Researcher: The target is a Zn-ribbon domain-containing OB-fold protein from Rhodoligotrophos, possibly just one domain of it: MNVQTAEETAIQSLAGDAIARGSDGRPVLIGGECGHCGGQMFPRAPVCPACMSEDMRPLELPREGIVYAFTTAHVGPAHWHKPFMVGYVDLPNGVRVFSHLRGEGLRIGDTVQLASGELGRDADGMPIMSFVFQPVERA

The starting nanobody, numbered sequentially along its chain, is: EVQLQASGGGLVQAGGSLRLSCAASRSLDDFLLTGWYRQAPGKQRELVASILVDGIALYPDSVKGRFAISRDNAENTVYLQMNSLKPEDTAVYYCNTLDFRFREFWGQGTQVTVSS

The two are predicted to dock like this:
């Protein structure tokens, strides 16, 4: 019997159906794949941006990628911690994900992996959890 | 539930300029990110510029220094100023938004054609 944690509930509330549990119990991003042209994307669009097909299927995405570009933002929702890093991560399947980024000394071209992170605290003091990308640990 | 209206495309000679507009049906402060993408025939849609809710812009190298993205919160409109246009900038240009719940919304495209 699985008991859903407050962290898992908060992540589902913020990211909706864009995040799920993978087969190993860790979070995974759910993007889209067009059934007509095979285009892959995140988030999943209701209509394929490339060919306009409505046959859009959910797709589990790779958990590691390469930082393409990032910046530090100083403005955002009132309850989010500030400043925060955001940017683009290129996944091995060619999907580019816009995401929060974490890690001291982060550089363009670094390898990063999907994790959960606290974006802020709501009015009741509960964590606002979402997906982030952060540096992989060196072996 | 978000409507985006892209406009400002047209025919321009190489070296010329155009300003694209993307008018949103809601306050721009409702979105984490607003971006411009383009798609030339036979190519995949590619990022051209994006702007965060705080006004910080991100550009790929192919347009850096030539294009500028900006926001007008009073008009709920994001602009793409395109300068020093080249024939390879010819494409349909689309705007999109990403809200704070990671939902993405797309506008209709506007054609930009740069003649030699």
């Amino acid at each position: 019997m699985n008991v859903q944690t407050a962290e898992e509930t908060a992540i589902q509330s913020l990211a909706g159906d864009a995040i799920a549990r993978g087969s190993d119990g860790r979070p995974v991003l759910i993007g889209g794949e067009c059934g007509h042209c095979g285009g892959q994307m995140f988030p999943r669009a209701p209509v394929c941006p490339a060919c306009m097909s409505e046959d859009m299927r959910p797709l589990e995405l790779p958990r590691e990628g390469i930082v393409y570009a990032f910046t530090t933002a100083h403005v955002g929702p009132a309850h989010w911690h500030k400043p925060f890093m955001v940017g683009y991560v290129d996944l091995p399947n060619g999907v580019r994900v816009f995401s929060h980024l974490r890690g001291e000394g982060l550089r363009i071209g670094d390898t990063v992996q999907l994790a959960s992170g606290e974006l802020g605290r709501d009015a009741d003091g509960m964590p606002i959890m979402s997906f982030v990308f952060q540096p992989v640990e060196r072996a | 539930e978000v409507q985006l209206q892209a406009s400002g495309g047209g025919l321009v000679q190489a070296g010329g300029s155009l300003r694209l507009s993307c008018a949103a049906s809601r306050s721009l402060d409702d979105f984490l990110l607003t971006g411009w993408y383009r798609q030339a025939p036979g190519k995949q849609r590619e990022l051209v510029a994006s702007i965060l809710v705080d006004g910080i812009a991100l550009y790929p190298d192919s347009v850096k220094g030539r294009f500028a993205i900006s926001r007008d919160n009073a008009e709920n409109t994001v602009y793409l100023q395109m300068n020093s246009l080249k024939p390879e900038d010819t494409a349909v240009y689309y705007c999109n938004t990403l809200d704070f719940r990671f939902r993405e919304f797309w506008g209709q495209g506007t054609q930009v054609t740069v003649s030699s």

Modeller: The structures and binding effects, however plausible, are computed rather than measured.

Researcher: In the binder, CDR1's Leu33 touches target Phe98, while CDR2's Asp54 contacts target Ala73 and Val75 and hydrogen-bonds to the His74 backbone. Does Leu33Met + Asp54Trp make the association less stable?

Modeller: Yes, far less stable in the prediction, with no reliable placement of the binder. Tryptophan may crowd the target loop, though either swap could be responsible.

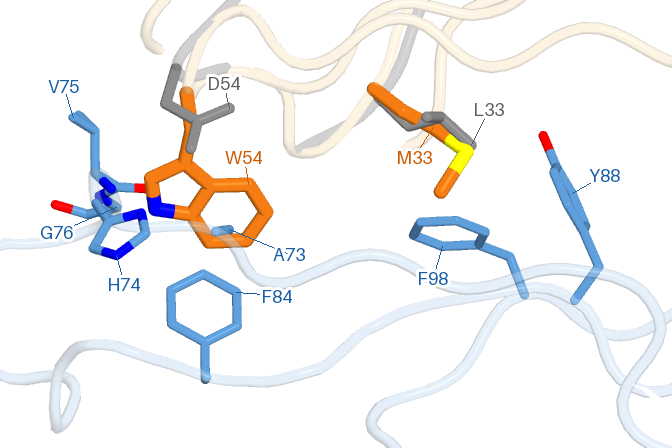
Leu33Met + Asp54Trp overlaid on the earlier pose near target His74 and Phe98, with old side chains gray, new ones orange and target residues blue. These views use one predicted model apiece and draw its polar contacts as dashes; some don't hold up in repeat predictions, and the text doesn't count them.

Researcher: CDR3's Glu104 rests against target Pro43. Any binding benefit from Glu104Ala?

Modeller: Yes, a large predicted benefit, making this the best design so far. Alanine keeps that contact, and framework Trp106 gains one with target Pro49. Removing a charge probably suits this nonpolar patch.

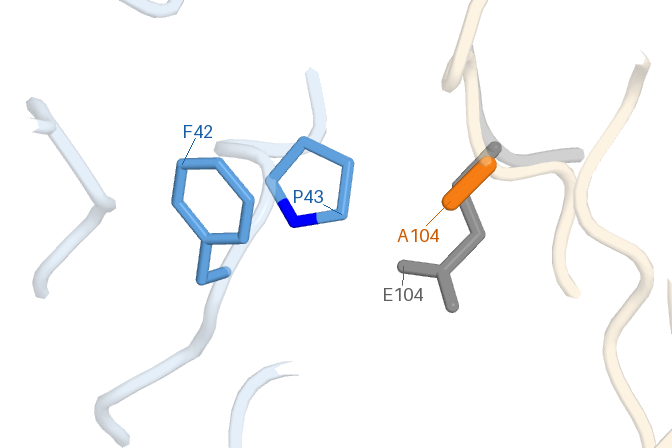
Glu104Ala beside target Phe42 and Pro43.

Researcher: With Ala104 in place, CDR3's Leu98 touches target Pro43 and Phe98, and its Phe100 meets target Gly76, Pro77 and Trp80. Is Leu98Arg + Phe100Thr predicted to bind better?

Modeller: No, predicted far worse, without a dependable pose. Together the swaps probably strip away too much hydrophobic packing.

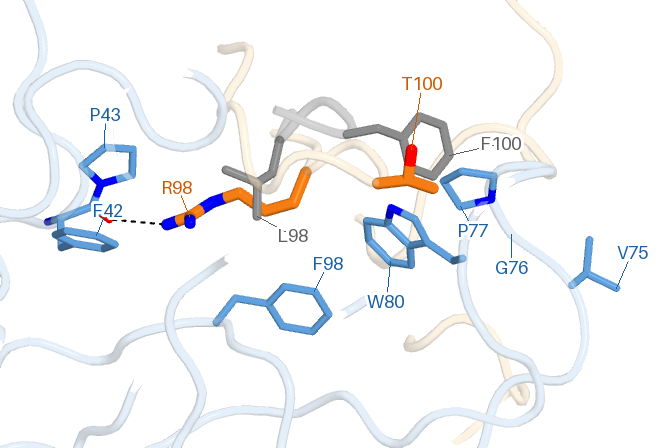
Leu98Arg + Phe100Thr near target Pro43, Pro77, Trp80 and Phe98.

Researcher: CDR1's Leu32 lies against target Phe84 and Phe98, and CDR2's Ser50 hydrogen-bonds to target Tyr88. Predict the consequence of Leu32Phe + Ser50Asp.

Modeller: Probably weaker engagement. Phe32 additionally reaches target Trp80, Val86 and His100, and Asp50 keeps the hydrogen bond, but binder Leu52 loses target Val86. Crowding or a partly buried charge might outweigh the added contacts.

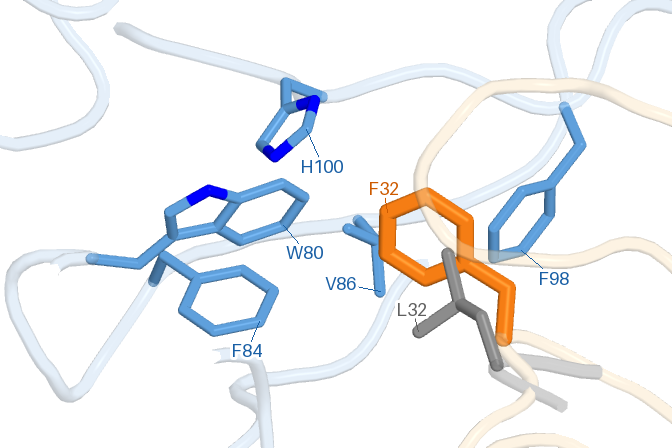
Leu32Phe among target Trp80, Phe84, Val86, Phe98 and His100.

Researcher: Binder Asp54 holds the target's His74 backbone and touches Val75. Characterise the outcome of Asp54Asn.

Modeller: Severely impaired binding is predicted. Asparagine only grazes target Thr72, Ala73 and His74, and the hydrogen bond disappears. The shapes are similar, so the carboxylate, a stronger hydrogen-bond acceptor, seems to matter.

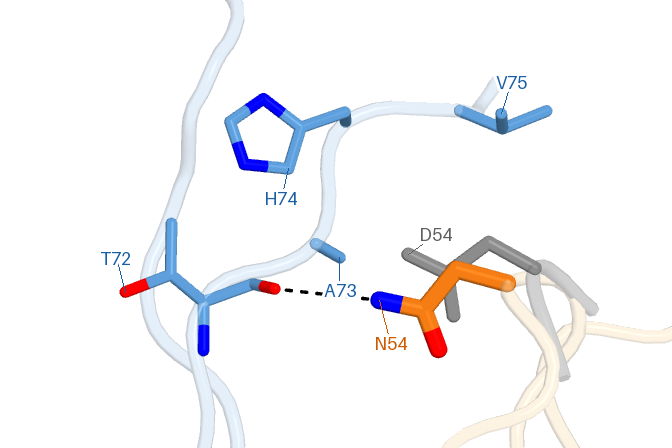
Asp54Asn beside target Thr72, Ala73, His74 and Val75.

Researcher: Take that same Asp54, and binder Phe100 on target Gly76, Pro77 and Trp80. Tell me what Asp54Ser + Phe100Tyr does to affinity.

Modeller: It lowers the predicted affinity. Serine keeps target Val75 but lacks the backbone bond, and tyrosine keeps Pro77 and Trp80 but loses Gly76. The missing bond is a likely cause, though tyrosine may contribute.

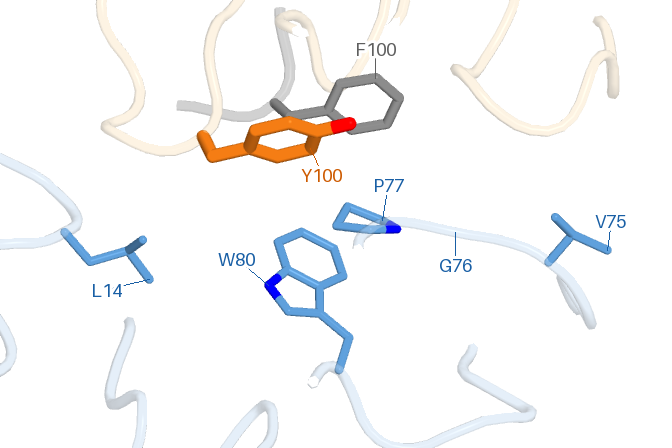
Phe100Tyr near target Gly76, Pro77 and Trp80.

Researcher: Binder Leu33 contacts target Phe98, and CDR2's Leu58 contacts target Tyr88. Does Leu33Glu + Leu58Pro destabilise the association?

Modeller: Yes, greatly, in the model, and no trustworthy pose emerges. A charge against an aromatic ring could be costly, as could proline's backbone restraint.

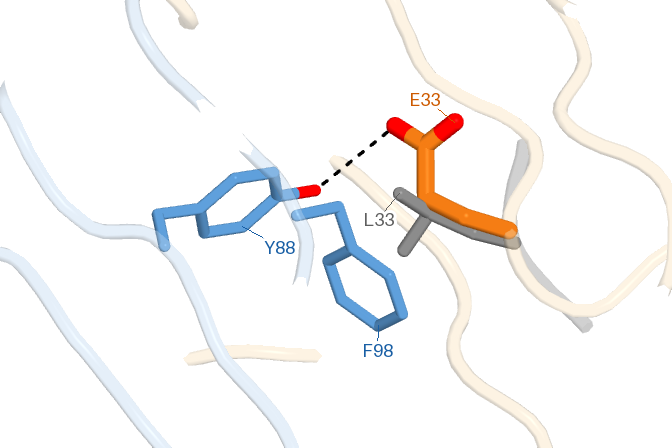
Leu33Glu near target Tyr88 and Phe98.

Researcher: CDR2's Val53 touches target Val75, and binder Phe100 covers target Gly76, Pro77 and Trp80. Any benefit from Val53Tyr + Phe100Arg?

Modeller: None. It's a major predicted liability. Tyrosine shifts to target Gly76 and Pro77, while arginine retains only Pro77. Despite gains elsewhere, binder Asp54 loses its backbone bond, suggesting a disturbed grip on this loop.

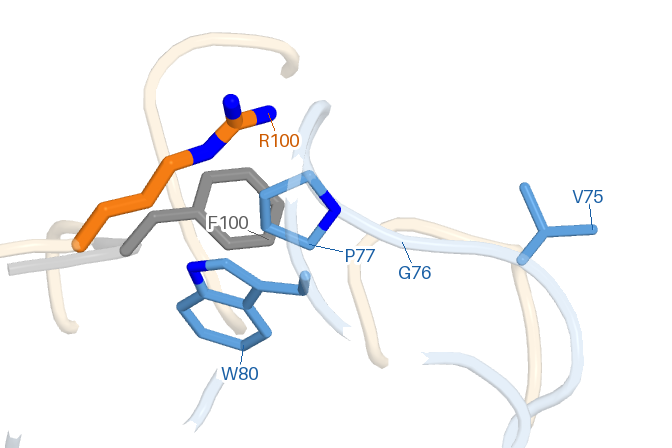
Phe100Arg beside target Gly76, Pro77 and Trp80.

Researcher: Binder Ser50 bonds to target Tyr88, and binder Ala104 touches target Pro43. Is Ser50Asp + Ala104Pro the better binder?

Modeller: No, predicted much worse, with the binder's position uncertain. Both designs containing Asp50 fare poorly, but proline might also distort the base of CDR3.

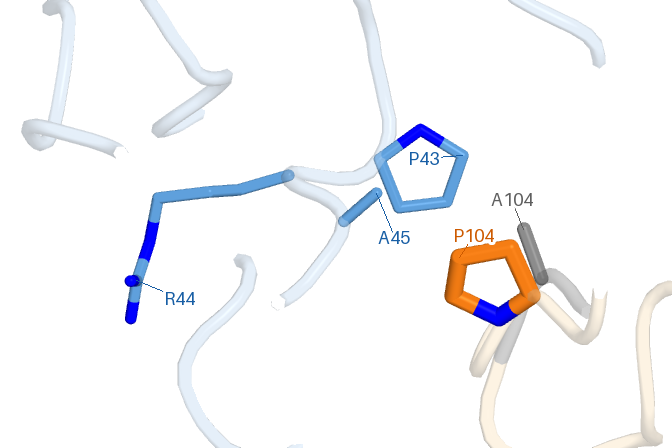
Ala104Pro near target Pro43, Arg44 and Ala45.

Researcher: CDR2's Leu52 contacts target Thr71, Val86 and Phe98, while CDR3's Arg101 just brushes target Leu14. What should Leu52Ile + Arg101Asp do to engagement?

Modeller: Probably strengthen it, and both swaps join the best design so far. Isoleucine touches target Thr71 and Ala73, and Asp101 skims Leu14 and Ala15. Binder Asp54 adds a bond to the target's Val75 backbone, and binder Phe102 gains target Ser99. CDR2 may sit better, though neither swap can claim the credit alone.

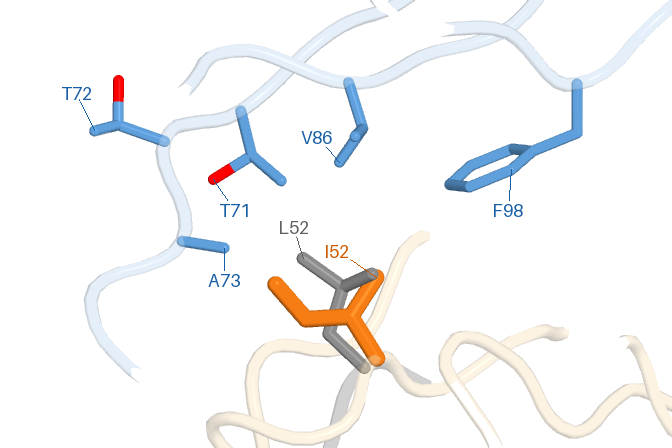
Leu52Ile near target Thr71, Ala73, Val86 and Phe98.

Researcher: On that design, CDR2's Ile56 leans on target Thr71. Characterise the outcome of Ile56Val.

Modeller: Essentially unchanged predicted binding, so Ile56 stays. Valine keeps the contact, suggesting the extra methyl group contributes little.

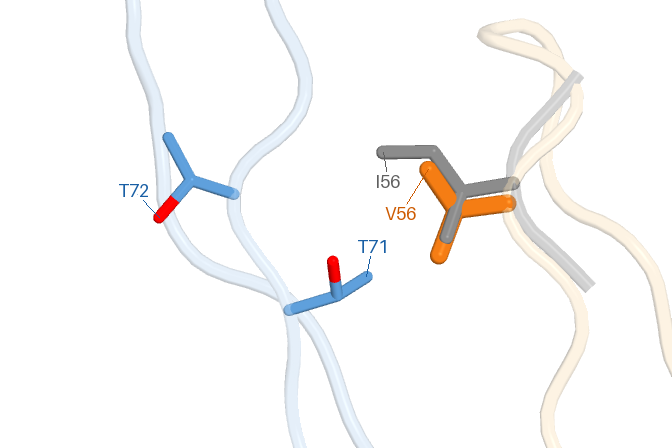
Ile56Val beside target Thr71 and Thr72.

Researcher: Binder Ser50 bonds to target Tyr88, and binder Phe100 lies on target Gly76, Pro77 and Trp80. What does Ser50Met + Phe100Ile do to affinity?

Modeller: It lowers it sharply in the prediction, leaving no convincing pose. Methionine lacks serine's hydroxyl and isoleucine lacks a flat ring; either loss could matter.

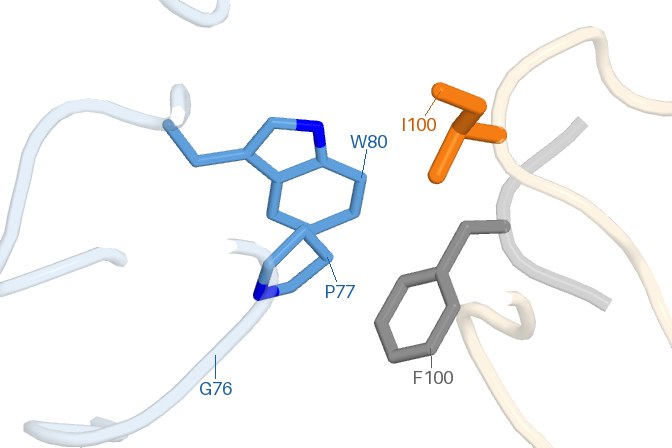
Phe100Ile near target Gly76, Pro77 and Trp80.

Researcher: Binder Leu33 touches target Phe98, and CDR3's Phe102 touches target Ser99, His100 and Phe131. Does Leu33Glu + Phe102Ala make the association less stable?

Modeller: Yes, much less stable, as modelled. Glutamate keeps target Phe98 and adds a hydrogen bond to Tyr88, but alanine scarcely reaches Ala15 and Phe131. The new bond probably cannot repay the lost aromatic packing and partly buried charge.

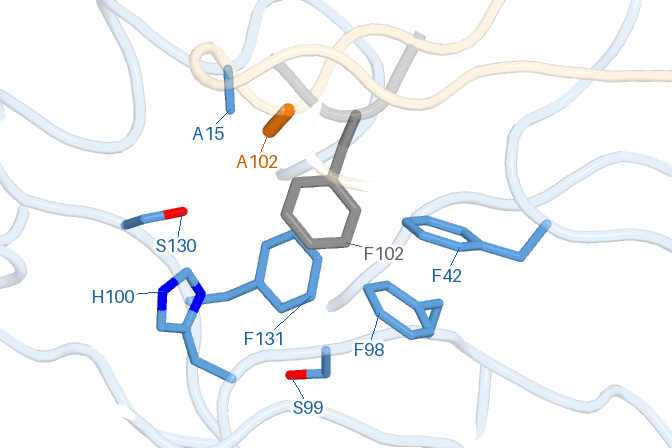
Phe102Ala near target Ala15, Ser99, His100 and Phe131.

Researcher: Binder Ile56 contacts target Thr71, and binder Leu58 contacts target Tyr88. Any benefit from Ile56Glu + Leu58Pro?

Modeller: No predicted benefit or harm, so neither is kept. Glutamate hardly meets Thr71, proline retains Tyr88, and binder Asp54 gains a bond to target His74. Proline's tolerance here points to Leu33Glu as the likelier problem in their earlier pairing.

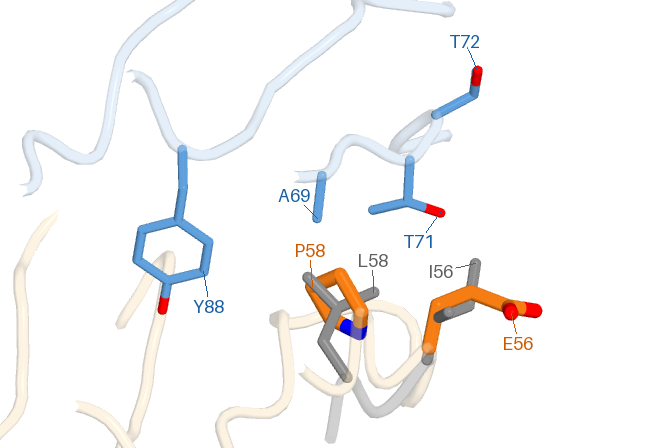
Ile56Glu + Leu58Pro near target Thr71 and Tyr88.

Researcher: Binder Val53 touches target Val75, while CDR3's Asp99 has no consistent target contact. Is Val53Leu + Asp99Thr the better binder?

Modeller: Yes, predicted better, and both are kept. Leucine stays on Val75, and threonine likewise makes no lasting contact. Binder Asp101 settles against target Leu14, while binder Phe100 and Phe102 lose target Gly76 and Ser99 respectively. These contacts don't clearly explain the gain.

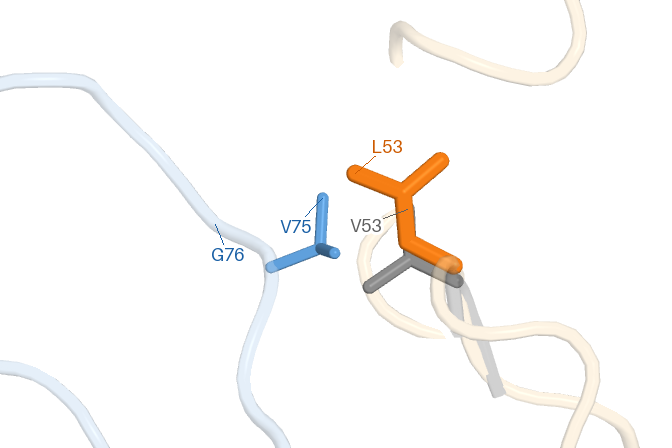
Val53Leu beside target Val75 and Gly76.

Researcher: Which design is best overall?

Modeller: The one carrying Leu52Ile + Val53Leu + Asp99Thr + Arg101Asp + Glu104Ala, predicted to bind far better than the start, with a confidently modelled interface: EVQLQASGGGLVQAGGSLRLSCAASRSLDDFLLTGWYRQAPGKQRELVASIILDGIALYPDSVKGRFAISRDNAENTVYLQMNSLKPEDTAVYYCNTLTFDFRAFWGQGTQVTVSS

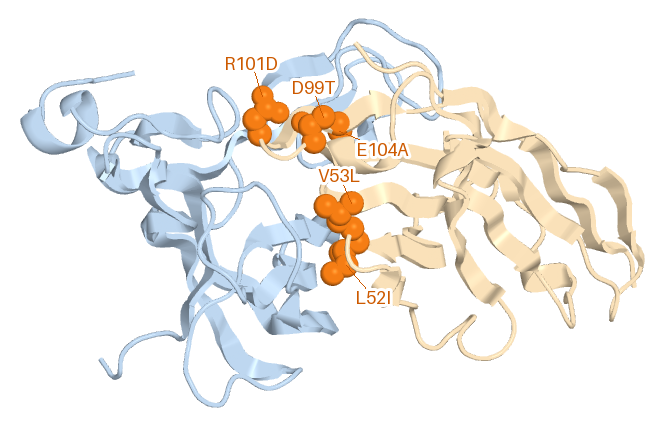
The final complex, with the target pale blue, the binder pale orange and side chains differing from the start as orange spheres.

Researcher: What does this target want from a binder?

Modeller: The predictions favor a largely hydrophobic face with precise polar anchors. The clearest single-swap evidence supports binder Asp54, bonding to the target's His74 and Val75 backbone, and small, uncharged Ala104 against target Pro43.

Paired swaps suggest keeping binder Leu32, Leu33 and Leu98 around target Phe98, Ser50's hydroxyl at target Tyr88, Phe100's ring on target Pro77 and Trp80, and Phe102's on target His100 and Phe131. Aliphatic side chains suit binder positions 52 and 53, beside target Ala73 and Val75, while 56 and 58 appear tolerant.

The predictions argue against replacing Asp54, giving up those phenylalanines, or putting charge at binder positions 33, 50, 98 or 104.